Nanobody substitutions against a PC4 domain protein

The target was a Eubacteriales protein containing a transcriptional coactivator p15 (PC4) C-terminal domain, and the sequence used may be just one domain of it.

Target sequence: MADIKFLITQELGVLGEGSKGWQKEINLISWNDRKAKLDIRDWGPEHERMGKGVTLSKAEAKELKHLLQDLDLDAMDIG

Starting binder, a 120-residue nanobody (VHH): QVQLQESGGGLVQPGGSLRLSCAASGSISSFNYIGWYRQDPGKGRELVALIKKSGRIVYAGSVKGRFTISRDNAKNTVYLEMSSLKPEDTAVYYCNAFLIISSSLRRNFWGQGTQVTVSS

The two are predicted to dock like this:
Amino acid sequence: MADIKFLITQELGVLGEGSKGWQKEINLISWNDRKAKLDIRDWGPEHERMGKGVTLSKAEAKELKHLLQDLDLDAMDIG
Amino acid sequence: QVQLQESGGGLVQPGGSLRLSCAASGSISSFNYIGWYRQDPGKGRELVALIKKSGRIVYAGSVKGRFTISRDNAKNTVYLEMSSLKPEDTAVYYCNAFLIISSSLRRNFWGQGTQVTVSS
């Protein structure tokens, strides 16, 4: 059984930095030679270690975009 | 420790051609992937072309039909033949190789980059 293959086809940006050079990123990733999908995931330095994350289909990414456009991020503050 | 060194970048007019080379300090036949990414200032890197260990080739849609990647294992060198160049191909081009260690771990090697500028 070959390991799961991934290929970052486009780096889109860094959402936040963690410790020890880890970053939460948004990228386009081709998994197992399939068409690239949007991916939000933690990565170690130089993308050498793959962390936890989620992959979104095009439809899911479109819906996320719409939901985020109307979000009042100050609602995340308490009091 | 493998070192990658790009060469062949420069200024070229639209419609022109360039050949990039990536010389490796060691064997390139063992890498799972070797090829090219490119990057505009302030943006992330995008895949241009790569060769898998199996010999299969992947191209970005924006360059398919215009760019050709090849390798010479005896010379430990990877080439990118670029033709029909457009202003949007302007970028720093990086040679990249990696070894897949497991589903969540790999070793990456990057060159220092070579500038390609397509302008009249």
């Amino acid at each position: 059984m070959a390991d799961i293959k991934f290929l970052i086809t486009q780096e889109l940006g860094v959402l936040g930095e963690g410790s020890k050079g880890w970053q939460k990123e948004i990228n386009l990733i081709s998994w197992n030679d399939r068409k690239a999908k949007l991916d939000i995931r933690d990565w170690g330095p130089e993308h050498e270690r793959m962390g936890k994350g989620v992959t979104l289909s095009k439809a899911e990414a479109k819906e996320l975009k719409h939901l985020l456009q109307d979000l009042d991020l100050d609602a995340m503050d308490i009091g | 420790q493998v070192q990658l060194q790009e060469s062949g970048g420069g200024l070229v007019q639209p419609g022109g051609s360039l050949r990039l080379s990536c010389a490796a300090s060691g064997s390139i036949s063992s890498f799972n992937y070797i090829g090219w990414y490119r990057q505009d200032p302030g943006k992330g890197r995008e895949l241009v072309a790569l060769i898998k260990k199996s010999g299969r080739i992947v191209y970005a849609g924006s360059v398919k039909g215009r760019f050709t990647i090849s390798r010479d294992n005896a010379k430990n060198t990877v080439y990118l033949e670029m033709s029909s160049l457009k202003p949007e191909d302007t970028a720093v081009y990086y040679c990249n190789a990696f070894l897949i260690i497991s589903s969540s771990l790999r070793r990456n090697f990057w060159g220092q980059g070579t500038q390609v500028t397509v302008s009249s």

Numbering is sequential along each chain and follows no antibody scheme. Every structure and outcome here was predicted, and none was measured.

The site comprised the target's N-terminus, the strand from Phe6 to Glu11, and loops carrying Asp33 and Glu46 through Met50. Initially, the binder's framework residues Tyr37, Arg45 and Leu47 hydrogen-bonded to that strand's backbone. In the binder's CDR2, Leu50 lay against target Leu7, and Lys52 formed a salt bridge with target Asp33. CDR3 residues 105 to 108 met the target's Phe6 and the loop around Glu48.

In each round, a script made substitutions in the best design so far, called the template, and the result was compared with it.

Round 1. The CDR3 substitution L105S scored level with the template and was not kept. The binder's leucine had rested against target Glu48 and Arg49, whereas the small, polar serine only grazed Glu48. That packing apparently contributed little.

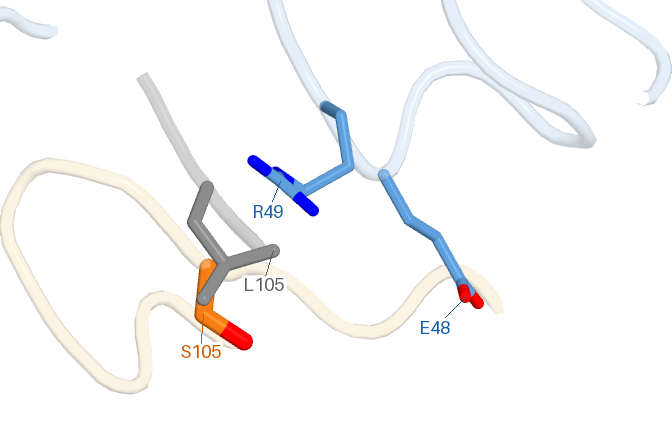
L105S beside target Glu48 and Arg49, with the old side chain gray, the new one orange and target residues blue, as in all the close-ups. These views use one predicted model apiece and draw its polar contacts as dashes; some don't hold up in repeat predictions, and the text doesn't count them.

Round 2. With S103E in CDR3, the binder was predicted to bind more tightly, and this design became the template. Serine had brushed target Asp3, but glutamate made no lasting contact. Elsewhere, binder Tyr33, Phe98 and Ile100 gained packing against target Ile4. The benefit may therefore have been indirect, with CDR3 settling so that these side chains could shelter an exposed hydrophobic residue.

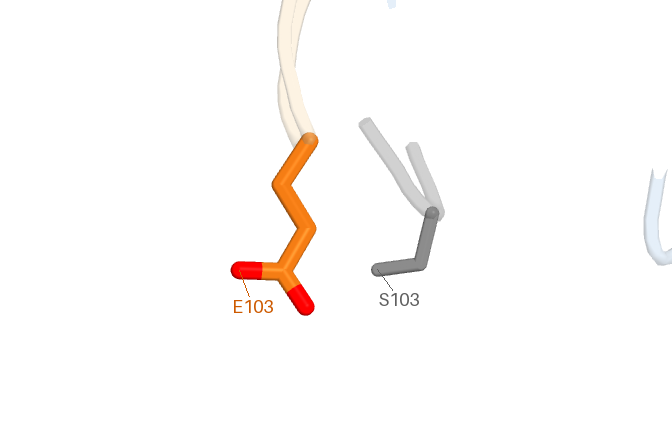
S103E, with the old binder laid onto the new pose and no target residue near enough to draw.

Round 3. Together, N32D in CDR1, V58I in CDR2 and L105E in CDR3 left predicted binding about the same, so none was retained. Binder Glu105 formed a salt bridge with target Arg49, and binder Ser104 traded its backbone hydrogen bond to Arg49 for one to Met50. Binder Asp32 lost the asparagine's packing against target Ile4, while Ile58 only skimmed target Leu7 and Asp33. Gains and losses may have cancelled, or all may have been minor.

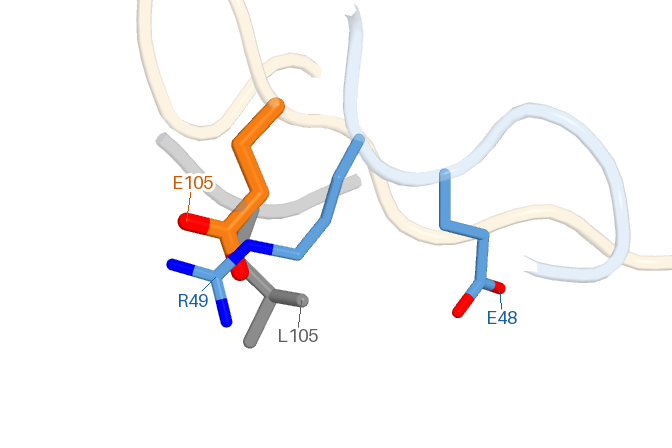
L105E with target Glu48 and Arg49.

Round 4. Made alone, L105E again scored on a par with the template, which stayed. This time the glutamate found no stable partner, and the leucine's packing against target Glu48 and Arg49 was gone. The earlier salt bridge was thus not reproducible: opposite charges on a solvent-exposed surface can be satisfied by water as well as by each other.

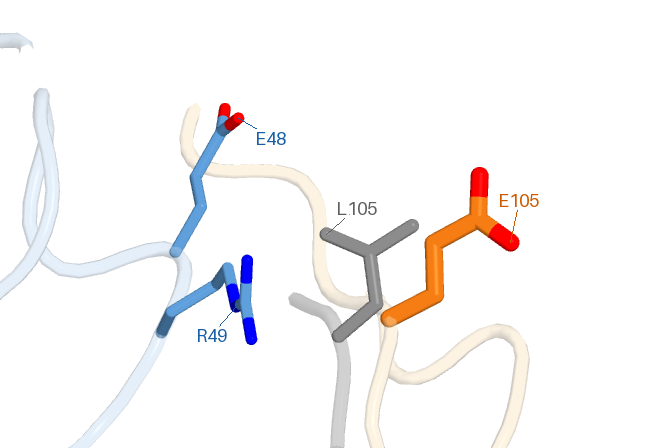
The single substitution L105E near target Glu48 and Arg49.

Round 5. A design carrying S54A in CDR2 with L105G and R106G in CDR3 was predicted to bind more weakly and was dropped. Binder position 54 had no steady contact in either form, and Gly105 made only glancing ones. Gly106 kept the backbone hydrogen bond to target Glu48 but lost the arginine's packing against Phe6 and Glu48. Since position 105 had tolerated change, the missing side chain at 106 was a likely cause, although adjacent glycines could also have loosened the loop.

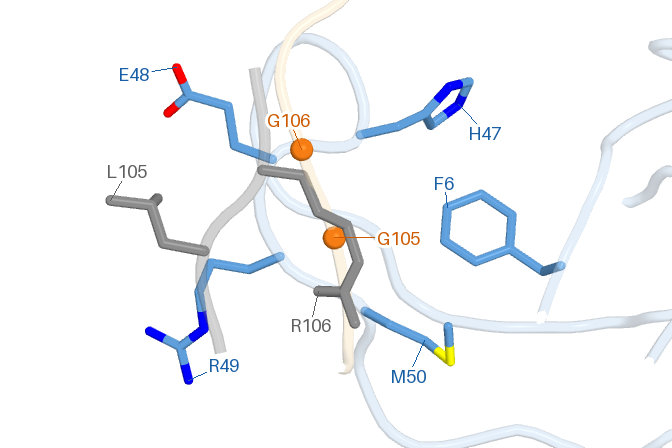
R106G and L105G with target Phe6 and His47 through Met50.

Round 6. No clear change in predicted binding followed K53H and S54N in CDR2 with L105N in CDR3, and the template stood. Binder His53 gave up the lysine's contact with target Met1, and neither asparagine engaged the target. Binder Tyr33, Phe98 and Ile100 lost their packing against target Ile4, while Tyr33 gained packing and a hydrogen bond at target Phe6. One hydrophobic contact may have compensated for another, which cautions against treating Ile4 as indispensable.

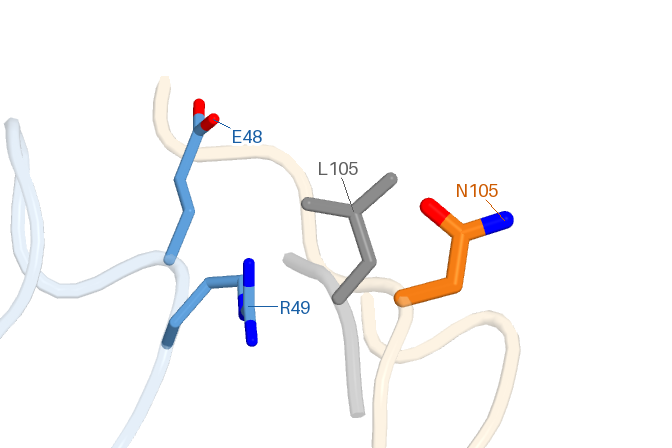
L105N near target Glu48 and Arg49.

Round 7. The combination of K53S in CDR2 with I100L and R106Y in CDR3 scored above the template and replaced it, carrying Glu103 along. Binder Ser53 had less contact with target Met1 than lysine did, and Leu100 met target Ile4 as isoleucine had. Tyr106 preserved the arginine's packing against target Phe6 and Glu48 and its backbone bond to Glu48. A rigid aromatic ring plausibly suited Phe6 better than a flexible charged chain, but the contacts were too similar to show this, and no substitution was isolated.

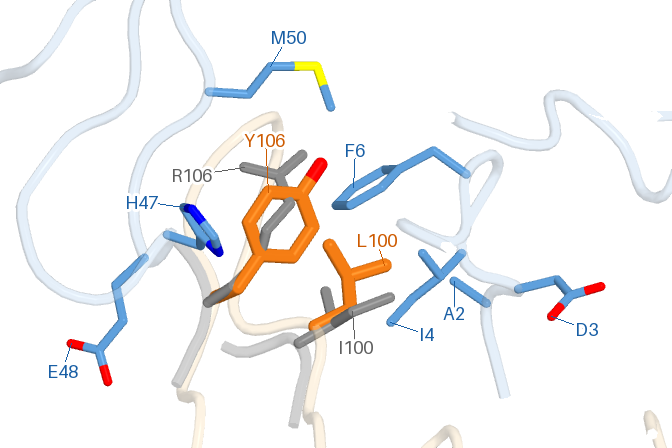
R106Y and I100L among target residues including Ile4, Phe6 and Glu48.

Round 8. S104D in CDR3 scored about the same as the new template and was set aside. Serine and aspartate alike made only faint contact with target Glu48, Arg49 and Met50. The added negative charge formed no salt bridge with Arg49.

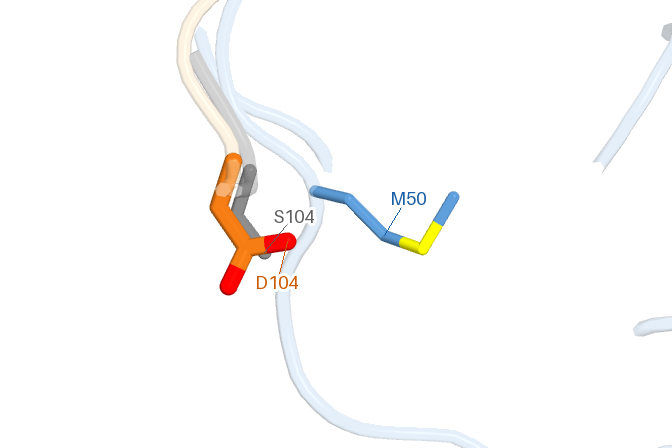
S104D beside target Met50.

Round 9. Predicted binding was essentially unchanged by S29G in CDR1, which was not adopted. The binder's serine had no regular contact, and glycine merely brushed target Met1. Removing a side chain this far out on the rim seemed to cost nothing.

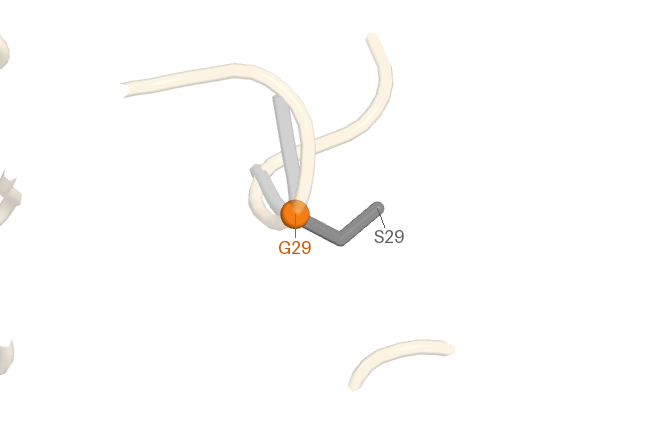
S29G, with no target residue within drawing range.

Round 10. Combining F31I in CDR1, V58I in CDR2 and Y106K in CDR3 gave a design that scored below the template and was discarded. Binder positions 31 and 58 were marginal to the interface before and after. Lys106, however, lost the tyrosine's packing against target Phe6 and Glu48, along with the backbone hydrogen bond. This made it the likeliest cause, and its positive charge produced no salt bridge with Glu48 in return.

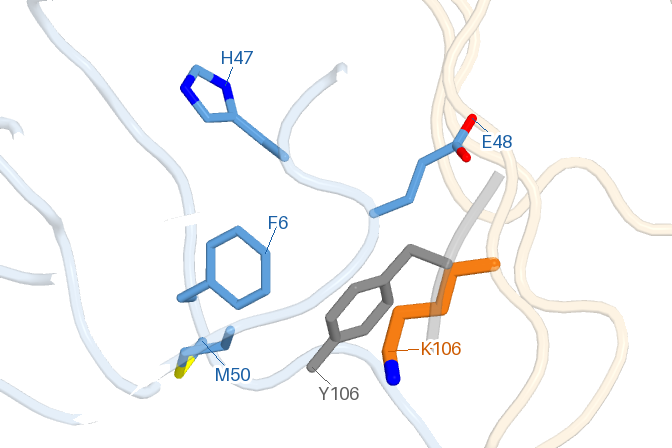
Y106K with target Phe6, His47, Glu48 and Met50.

Round 11. With N32S in CDR1 and Y106R and N108T in CDR3, the binder was predicted to bind far more weakly, and the template was kept. Binder Ser32 lost the asparagine's hydrogen bond to the target's Ala2 backbone and its packing against Ile4. Thr108 lost the bond to the target's Glu46 backbone, and binder Phe98 came away from target Phe6. Arg106 itself remained well engaged with target Ile4, Phe6 and Glu48. The shorter replacements for both asparagines may have failed to reach their partners, though the blame could not be divided.

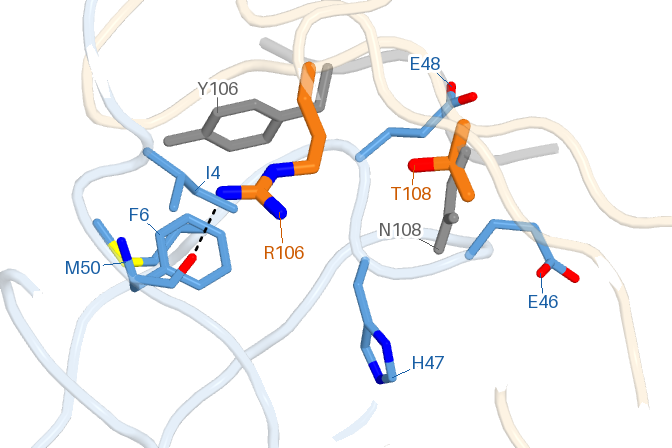
Y106R and N108T with target residues including Ile4, Phe6, Glu46 and Glu48.

Round 12. L105F in CDR3 scored neither above nor below the template and was not carried forward. Phenylalanine leaned on target Arg49 as leucine had, while binder Tyr33 slipped off target Ile4. Extra hydrophobic bulk offered no evident advantage beside this charged loop.

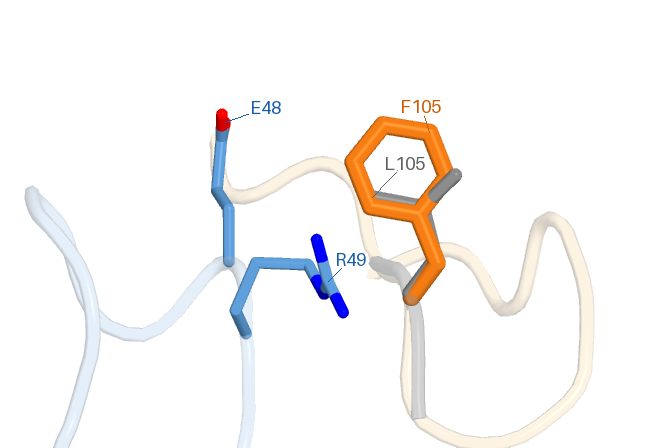
L105F beside target Glu48 and Arg49.

Round 13. The CDR1 substitution S30N made no appreciable difference to predicted binding, so serine stayed. Both side chains only grazed target Met1. Chain termini are often mobile, which may have left the amide without a fixed partner.

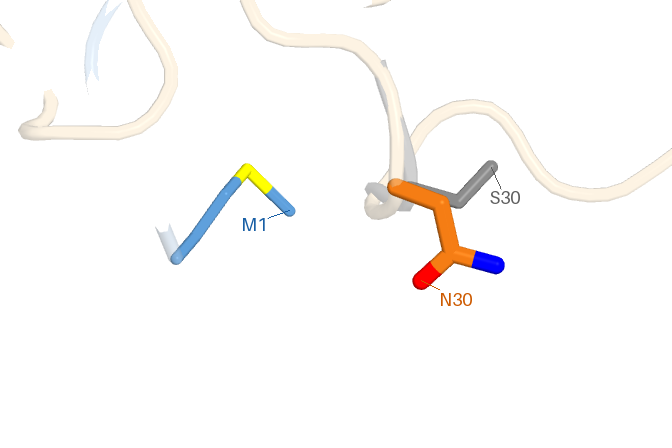
S30N near target Met1.

Round 14. R56H in CDR2 with F98D and R107K in CDR3 scored far below the template and was rejected. Binder His56 lost the arginine's salt bridge and packing with target Asp33, and Asp98 lost the phenylalanine's packing against target Ile4 and Phe6. Position 107 stayed in light contact with target Glu48. The pose shifted, and further packing against target Ile4 and Leu7 disappeared. Placing a carboxylate by a hydrophobic patch and replacing a charged partner with a shorter, mostly neutral histidine could each have done harm.

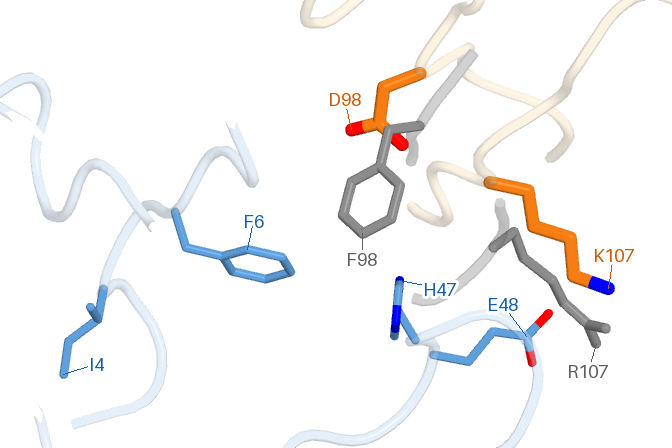
F98D and R107K with target Ile4, Phe6, His47 and Glu48.

Round 15. Weaker binding was predicted for S104I, Y106R and R107K, all in CDR3, and they were not kept. Binder Ile104 remained peripheral, Arg106 reproduced the tyrosine's contacts, and Lys107 gained a salt bridge with target Glu48. Apart from binder Arg56 losing its packing against target Asp33, the contacts offered little explanation. The result was consistent with a preference for tyrosine at 106 without establishing it.

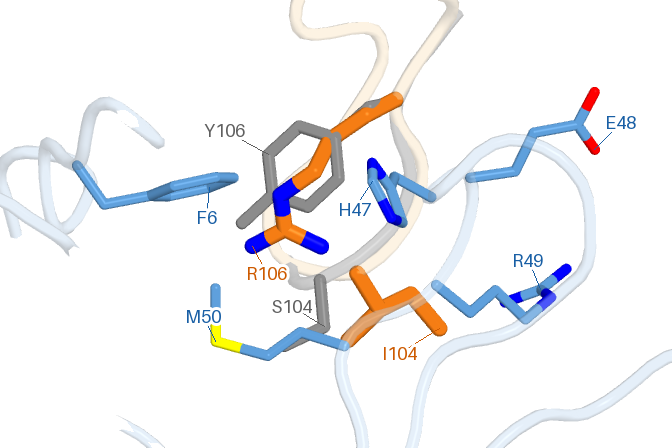
Y106R and S104I with target Phe6 and His47 through Met50.

Round 16. S30R in CDR1 scored level with the template, leaving it in place. Like the binder's serine, arginine made only passing contact with target Met1. Despite its length and charge, it paired with no acidic target residue.

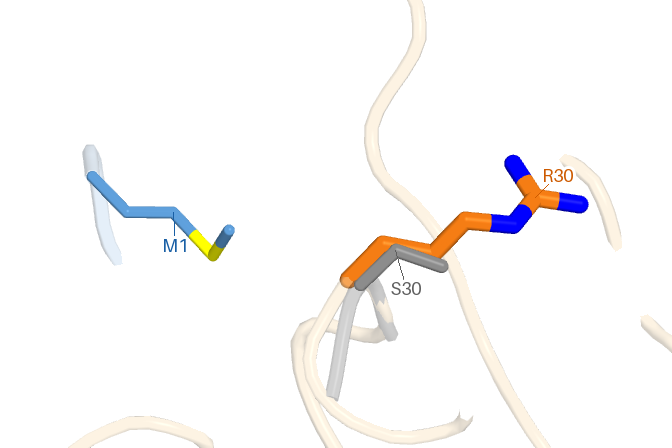
S30R near target Met1.

Round 17. The binder with F31S in CDR1 was predicted to bind about as tightly as the template and did not replace it. Either side chain just brushed target Met1, so the ring appeared to add little. New packing of binder Asn32 against target Met1, and of binder Tyr106 against target Ile4, brought no net gain.

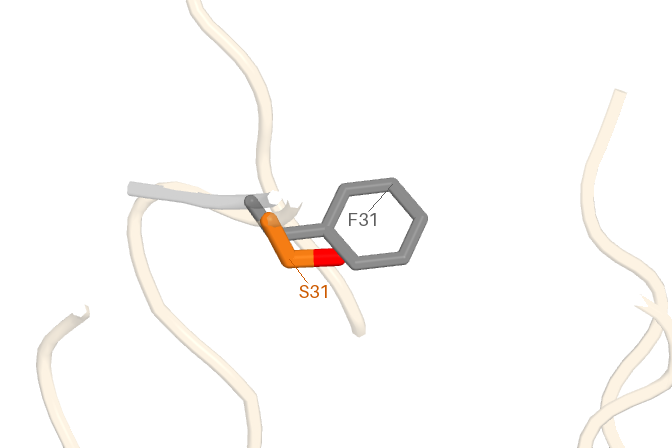
F31S, with no target residue close enough to be shown.

Round 18. The CDR3 substitutions S104L, L105Q and Y106Q together scored below the template and were dropped. Binder Leu104 stayed marginal, and Gln105 kept the contact with target Arg49. Gln106 held on to target Glu48 and added a hydrogen bond to the His47 backbone, but no longer lay against Phe6. Binder Asn108 also lost its bond to target Glu46. The new polar contact apparently did not make up for these losses.

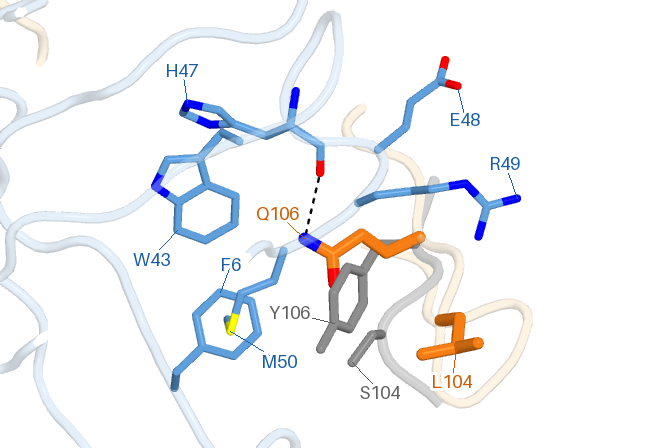
Y106Q and S104L with target Phe6, Trp43 and His47 through Met50.

The best design overall came from round 7 and differed from the start by K53S, I100L, S103E and R106Y. It was predicted to bind more tightly than the starting nanobody, and its interface was modelled with confidence.

Final sequence: QVQLQESGGGLVQPGGSLRLSCAASGSISSFNYIGWYRQDPGKGRELVALIKSSGRIVYAGSVKGRFTISRDNAKNTVYLEMSSLKPEDTAVYYCNAFLLISESLYRNFWGQGTQVTVSS

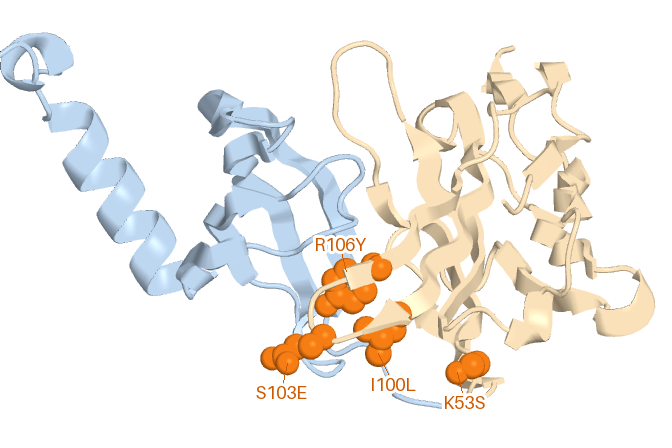
The final complex, with the target pale blue, the binder pale orange and the side chains that differ from the start as orange spheres.

Against this target, the predictions favored hydrophobic and aromatic cover for Ile4, Phe6 and Leu7, supplied by binder Tyr33, Leu47, Leu50, Phe98, Leu100 and Tyr106. Tyrosine was the preferred residue at 106: designs replacing it with lysine, arginine or glutamine all scored lower, though always with other substitutions present. Glutamate at 103 was the only change shown to help on its own, apparently indirectly.

Around that patch, the predictions favored keeping the binder's Asn32 and Asn108, whose amides reached the target's backbone, and the long, basic Lys52 and Arg56 opposite target Asp33. Binder Tyr37, Arg45 and Leu47 held the target strand from Ile8 to Glu11, but these and Lys52 were never varied, so their importance rested on the modelled structure alone.

Binder positions 29 to 31, 104 and 105 tolerated the single substitutions tried and offered no gain, and new salt bridges to target Glu48 or Arg49 never accompanied an improvement. The predictions argued against glycines at 105 and 106 together, against shortening both asparagines, and against an acid at 98 combined with loss of Arg56.